Student: The target is bacterial anthranilate synthase component II: MKILLIDNNDSFTNNLVHLLAKEIVGAEVAVLPYSNTTDPDMVQPFVTEYDLLIISPGPGCPADYPGYEKIIESDKPVLGVCLGMQILNEYFGGKTKRLEGCFHGRTERINFNGDNIRVARYHSLYCAEVGEALEVIAANKSGVPMAVGHKELPLLGYQFHPESFLTEQAGVFIEYALHYFKLR

The starting minibinder is: QTALEREAERTLAVVKKDPKSEEAQELNGRLFDKVANDPEYQRHYKEDPKAKAMFEEIQDLLDQ

Co-folded model of the target and the binder:
Amino acid sequence: MKILLIDNNDSFTNNLVHLLAKEIVGAEVAVLPYSNTTDPDMVQPFVTEYDLLIISPGPGCPADYPGYEKIIESDKPVLGVCLGMQILNEYFGGKTKRLEGCFHGRTERINFNGDNIRVARYHSLYCAEVGEALEVIAANKSGVPMAVGHKELPLLGYQFHPESFLTEQAGVFIEYALHYFKLR
Amino acid sequence: QTALEREAERTLAVVKKDPKSEEAQELNGRLFDKVANDPEYQRHYKEDPKAKAMFEEIQDLLDQ
Repeated sequence: MKILLIDNNDSFTNNLVHLLAKEIVGAEVAVLPYSNTTDPDMVQPFVTEYDLLIISPGPGCPADYPGYEKIIESDKPVLGVCLGMQILNEYFGGKTKRLEGCFHGRTERINFNGDNIRVARYHSLYCAEVGEALEVIAANKSGVPMAVGHKELPLLGYQFHPESFLTEQAGVFIEYALHYFKLR
Repeated sequence: QTALEREAERTLAVVKKDPKSEEAQELNGRLFDKVANDPEYQRHYKEDPKAKAMFEEIQDLLDQ
């Protein structure tokens, strides 16, 4: 399986590469810096060669990352992680807001596909409005969307960090994504 | 006593008093960043059961 990971200048891109290689037998992961995605002539040839596209975590907000429309519209499966989920949600008309109060990283338990799983969170922004074409797959106790999926297209987002060693059962989230994308 | 164990003890004491306080949130934020980013703290989390248990108790108290 050929995977393209688009790196939004994330400090832990290698952890995400490692998770994908561990959980997906025969995975070939290529890393593409975001700076290379803003030129359509640089992006279009790359996406056609890949089975799965990943939008990494990163600093800032979705408005800082123009050009992801070409990735989302590519007809390829897309998994967005943290910032990447927020980018997907805003493409479909959702809204990102700052969490109230002084939020720092922590773990939380979420109900995901019938399982109660501890996940790592590092974000100060959240999907305050989820686009109508998306469904909320999981939320935390405060009602913050933690996972979203497109109702018809192979597009999935995780607000938490499956690549963190503080997230338990990371394989569950990768297997769910592969099933969701019909890559299983 | 590992560095994670010492810092988790301080953080846990504050979080137990008031998990919603600004001080509890800030102390956890600093501790969490070290565990997530510092290889020495990552090793302590993985190899020191007492430090791990305190760190996880902090997370559980904040998740209430």

Tutor: All structures and outcomes here are computed, with each effect coming from a comparison of predicted interfaces rather than a measurement.

Student: What does V35→L do, in the binder's second helix?

Tutor: The modelled interface is about as good as before. V35 rests against the target's F165 and L166, while leucine reaches only L166. Either hydrophobic side chain seems acceptable here, and the starting sequence remains the working design.

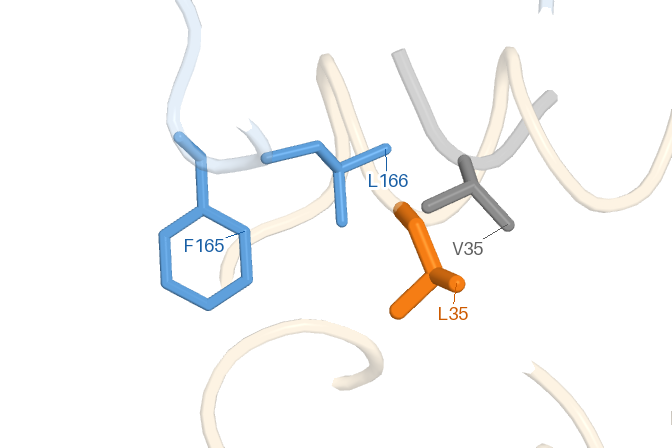
V35→L beside target F165 and L166, with the old side chain gray, the new one orange and target residues blue. Dashes in these pictures mark polar contacts in a single prediction; some don't hold up in repeat predictions, and the text doesn't count them.

Student: And N28→D + G29→Y, earlier in that helix?

Tutor: The pair is expected to make little difference. N28 hydrogen-bonds to the backbone of target G105, whereas aspartate bonds to the target's H104 and forms a salt bridge with its R106. Tyrosine lies against H104, which glycine only grazed. These plausible contacts bring no net gain, so neither swap is kept.

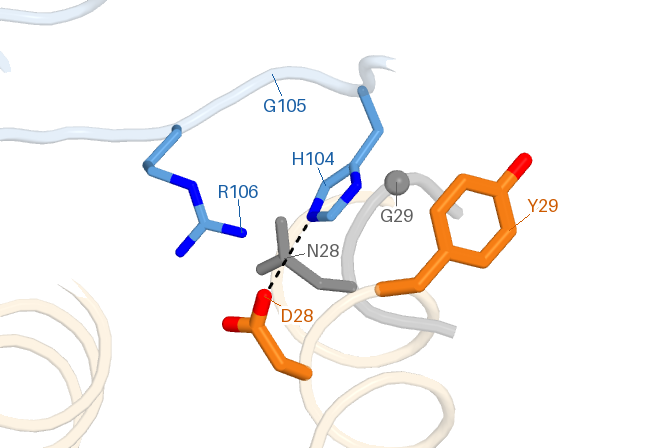
N28→D + G29→Y with target H104, G105 and R106.

Student: What about Q59→N, in the fourth helix?

Tutor: The modelled interface improves. Both amides touch target T107 and hydrogen-bond to its backbone, though the shorter one gives up contact with R106. Elsewhere, binder F32 now reaches target A120, and binder N28 loses its bond to G105. Perhaps the shorter side chain lets the binder settle more snugly against the strand. N59 enters the working design.

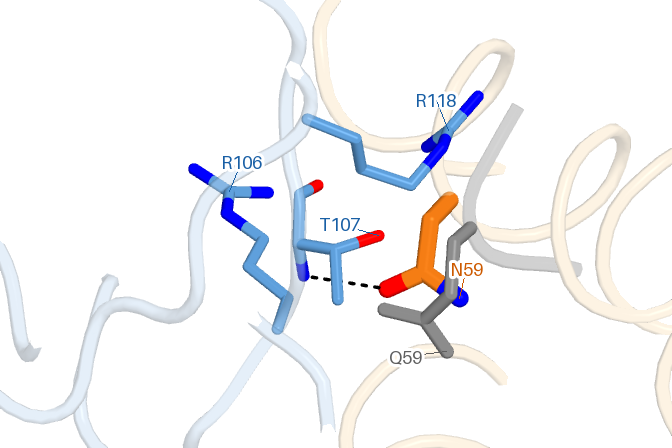
Q59→N with target R106, T107 and R118.

Student: How does Q42→I fare in the third helix?

Tutor: It is predicted to bind worse. Isoleucine touches target F165, as glutamine did, but binder F32 loses the target's T107 and A120, and binder F55 loses L166. A stiff, branched side chain may shift how the helices sit. Q42 stays.

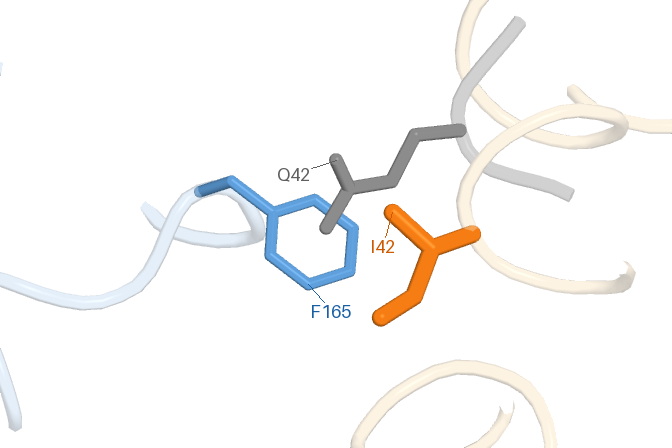
Q42→I beside target F165.

Student: What happens with E56→W, in the fourth helix?

Tutor: The modelled interaction gets much weaker. E56 lies along target R118 and forms a salt bridge with it. Tryptophan still touches that arginine but cannot pair with its charge. Binder N59 gains a hydrogen bond to T107, and the like-charge approach to target E168 disappears, yet these apparently cannot offset the lost bridge or the added bulk. The working design keeps E56.

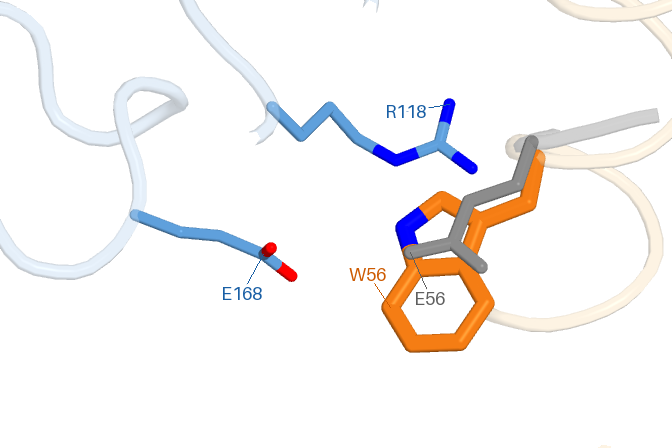
E56→W with target R118 and E168.

Student: And Q42→L?

Tutor: That is expected to hurt a great deal. Leucine also meets target F165, but binder V35 and Y45 both lose that ring, and F32 loses A120. Binder A36 picks up target Y122. With isoleucine and leucine alike, the local contact survives while others slip, suggesting that branched hydrophobics disturb the surrounding fit. Glutamine stays.

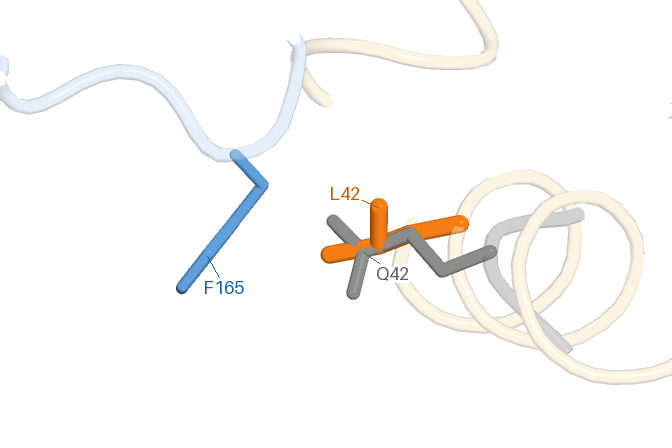
Q42→L beside target F165.

Student: What comes of F32→M + D60→Q, in the second and fourth helices?

Tutor: This design is predicted to bind far worse. F32 nestles among the target's G105, R106, T107, A120, Y122 and L166, and methionine keeps all but A120. Glutamine loses D60's salt bridge to target R118 and finds no lasting partner. Binder E56 also lies less closely against R118, although N28 regains its bond to G105. Either swap could be responsible, and both are dropped.

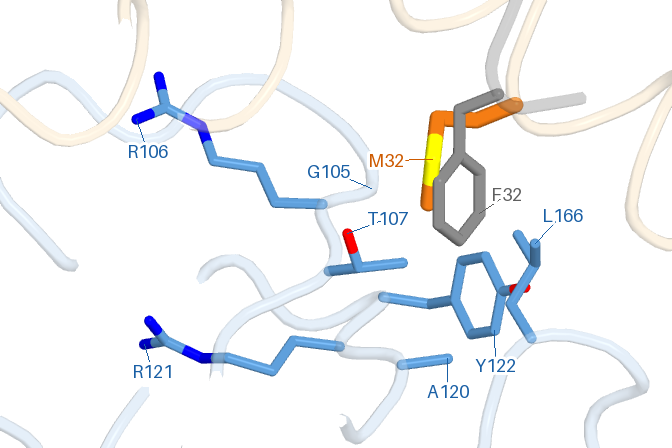
F32→M with target G105, R106, T107, A120, R121, Y122 and L166.

Student: What about A13→E + N37→H, in the first and second helices?

Tutor: Together they are expected to help. Binder position 13 has no sustained contact with the target before or after, and histidine touches target F12 just as asparagine did. Binder D63 gains a backbone hydrogen bond to target K141. A histidine ring may suit the aromatic F12 better, but the contacts do not settle why the pair helps, or which swap matters. Both join the working design.

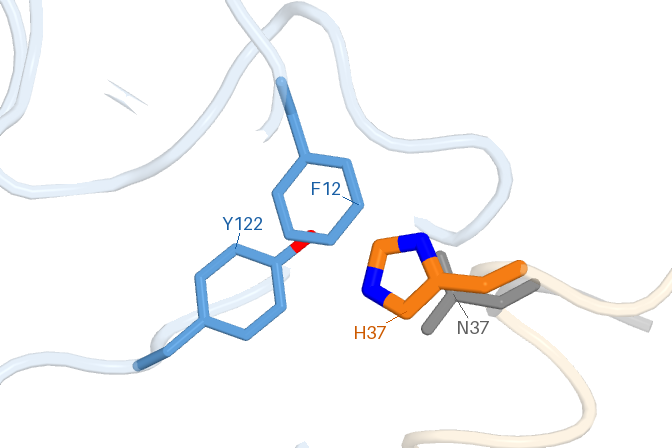
N37→H with target F12 and Y122.

Student: How about D63→K, near the binder's C-terminus?

Tutor: The modelled interface deteriorates sharply. D63 sits near the like charge of target E108, but it has a salt bridge and a backbone hydrogen bond with target K141. Lysine still touches E108, loses K141, and brings a positive charge close to target R118. Reversing the charge seems to trade one repulsion for another while giving up useful bonds. It is not carried forward.

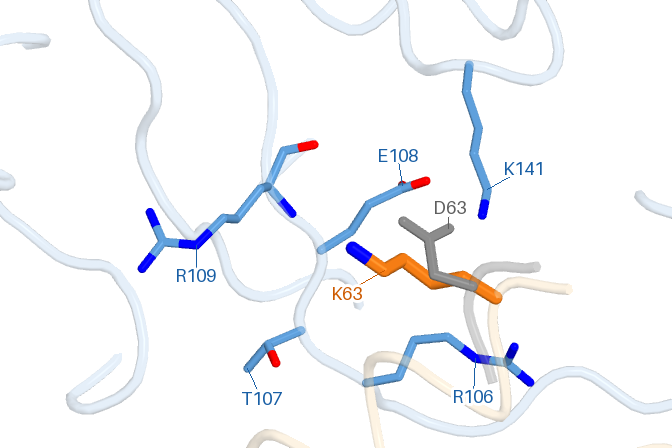
D63→K with target R106, T107, E108, R109 and K141.

Student: What does F32→H do?

Tutor: It is expected to hurt badly. Histidine adds a hydrogen bond to target Y122 but no longer reaches T107 or A120. Binder E56 loses its close fit against R118, while N59 gains a bond to T107. A smaller, more polar ring probably fills this site less well. Since this swap comes alone, it shows that F32 matters in its own right, and phenylalanine stays.

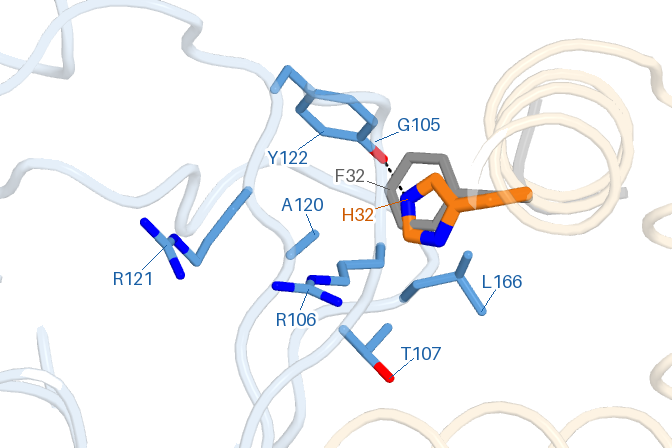
F32→H with target G105, R106, T107, A120, R121, Y122 and L166.

Student: And V35→D + K46→M, in the second and third helices?

Tutor: The design is predicted to bind much worse, and its placement on the target is too uncertain to read new contacts. In the working design, V35 touches the target's F165 and L166, and K46 touches F165. Pressing a charge against that hydrophobic patch could be costly, especially given that leucine was tolerated at 35, but the methionine may contribute too. Neither is kept.

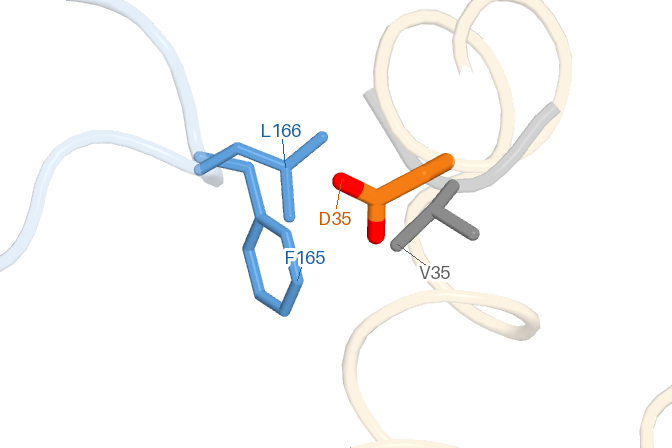
V35→D, with the variant laid onto the earlier design's pose, beside target F165 and L166.

Student: What about L62→Q, late in the fourth helix?

Tutor: The modelled interaction becomes far weaker. The backbone of L62 hydrogen-bonds to target R106, whereas Q62 hardly meets that arginine. Binder D63 gains a bond to the backbone of target R109, hinting that the helix end has shifted. Glutamine has the same backbone atoms, so leucine's side chain presumably helps hold them in position. L62 stays.

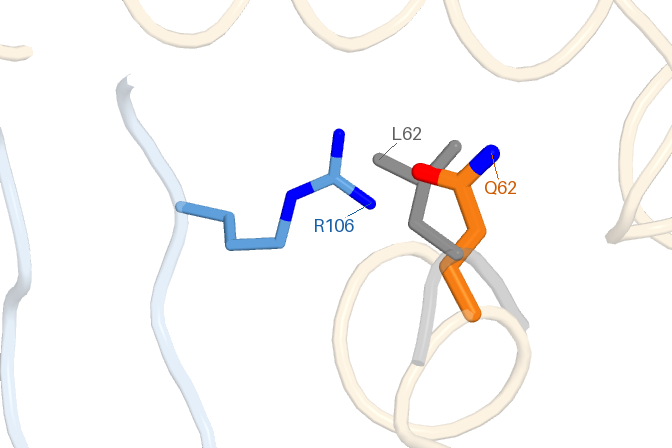
L62→Q beside target R106.

Student: How does D63→N turn out?

Tutor: The modelled interface improves greatly. Asparagine gives up the bonds to target K141 but still touches E108, now without charge repulsion, and it hydrogen-bonds to R106 and the backbone of T107. Binder Q25 also bonds to R106, and N59 comes into contact with it. Lysine removed the negative charge too and fared poorly, so the benefit likely depends on a short, neutral amide that can both donate and accept hydrogen bonds. N63 goes into the working design.

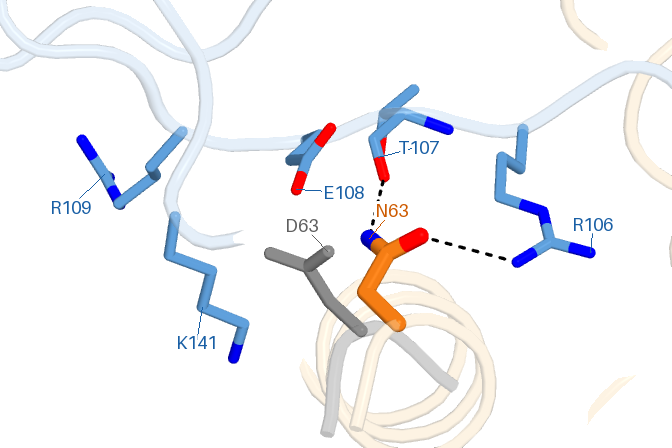
D63→N with target R106, T107, E108, R109 and K141.

Student: What do A36→M + E56→D do, in the second and fourth helices?

Tutor: They are expected to hurt. A36 only brushes the target's S164, F165 and L166, while methionine makes firm contact with its F12 and L166. Aspartate keeps the salt bridge to target R118 and avoids E168, and binder L62 gains contact with R106. However, binder F32 loses T107 and A120. Dislodging that ring may outweigh the gains, though neither swap can be singled out. The working design is unchanged.

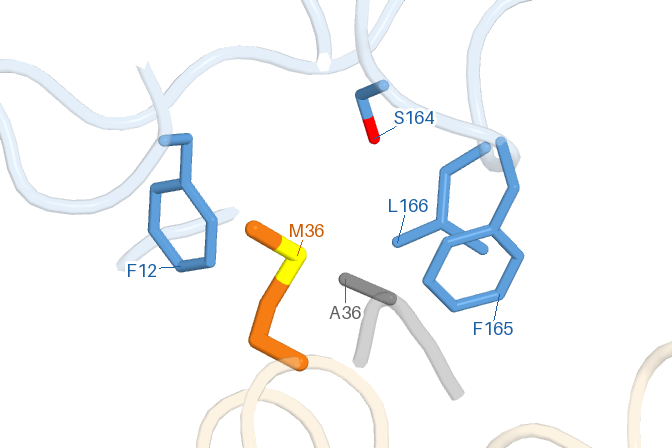
A36→M with target F12, S164, F165 and L166.

Student: And F55→W, in the fourth helix?

Tutor: It is predicted to bind worse. F55 touches target L166, and tryptophan keeps that contact while adding T107. The contacts alone do not explain the decline, though the larger ring may crowd the site. F55 stays.

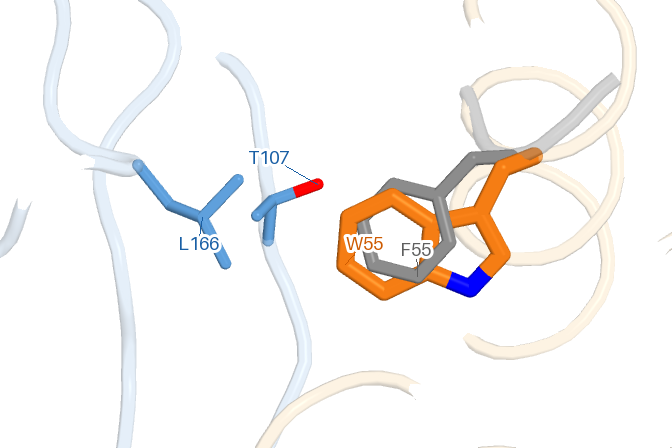
F55→W with target T107 and L166.

Student: Which design comes out best overall?

Tutor: The one carrying A13→E + N37→H + Q59→N + D63→N. It is predicted to bind far better than the start, and its interface is modelled with confidence. Its sequence is: QTALEREAERTLEVVKKDPKSEEAQELNGRLFDKVAHDPEYQRHYKEDPKAKAMFEEINDLLNQ

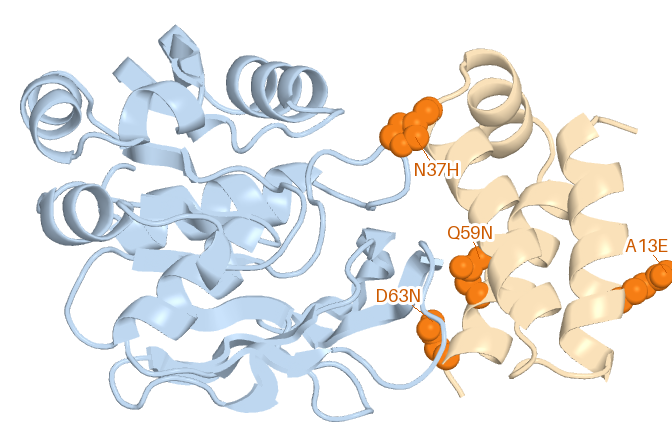
The whole final complex, with the target pale blue, the binder pale orange and side chains that differ from the start as orange spheres.

Student: So what does this target want from a binder?

Tutor: The predictions favor phenylalanine at binder position 32, reaching from the target's G105–T107 across to A120, Y122 and L166. They also favor covering the target's hydrophobic F165 and L166 with binder V35, Q42, Y45, K46 and F55, with leucine tolerated at 35. Histidine at 37 beside target F12 is favored in combination with E13, though it was never tested alone.

Along the target's R106–E108 strand, they favor short, neutral amides at binder positions 59 and 63 that bond to the backbone of T107. Binder Q25, N63 and the backbone of L62 engage R106, while the acidic E56 and D60 pair with target R118.

The predictions argue against histidine at 32, branched hydrophobics at 42, tryptophan at 55 or 56, glutamine at 62 and lysine at 63, and less certainly against a charge at 35. An added contact is no guarantee of a better modelled interface, particularly when F32 or the contacts around F165 slip in exchange.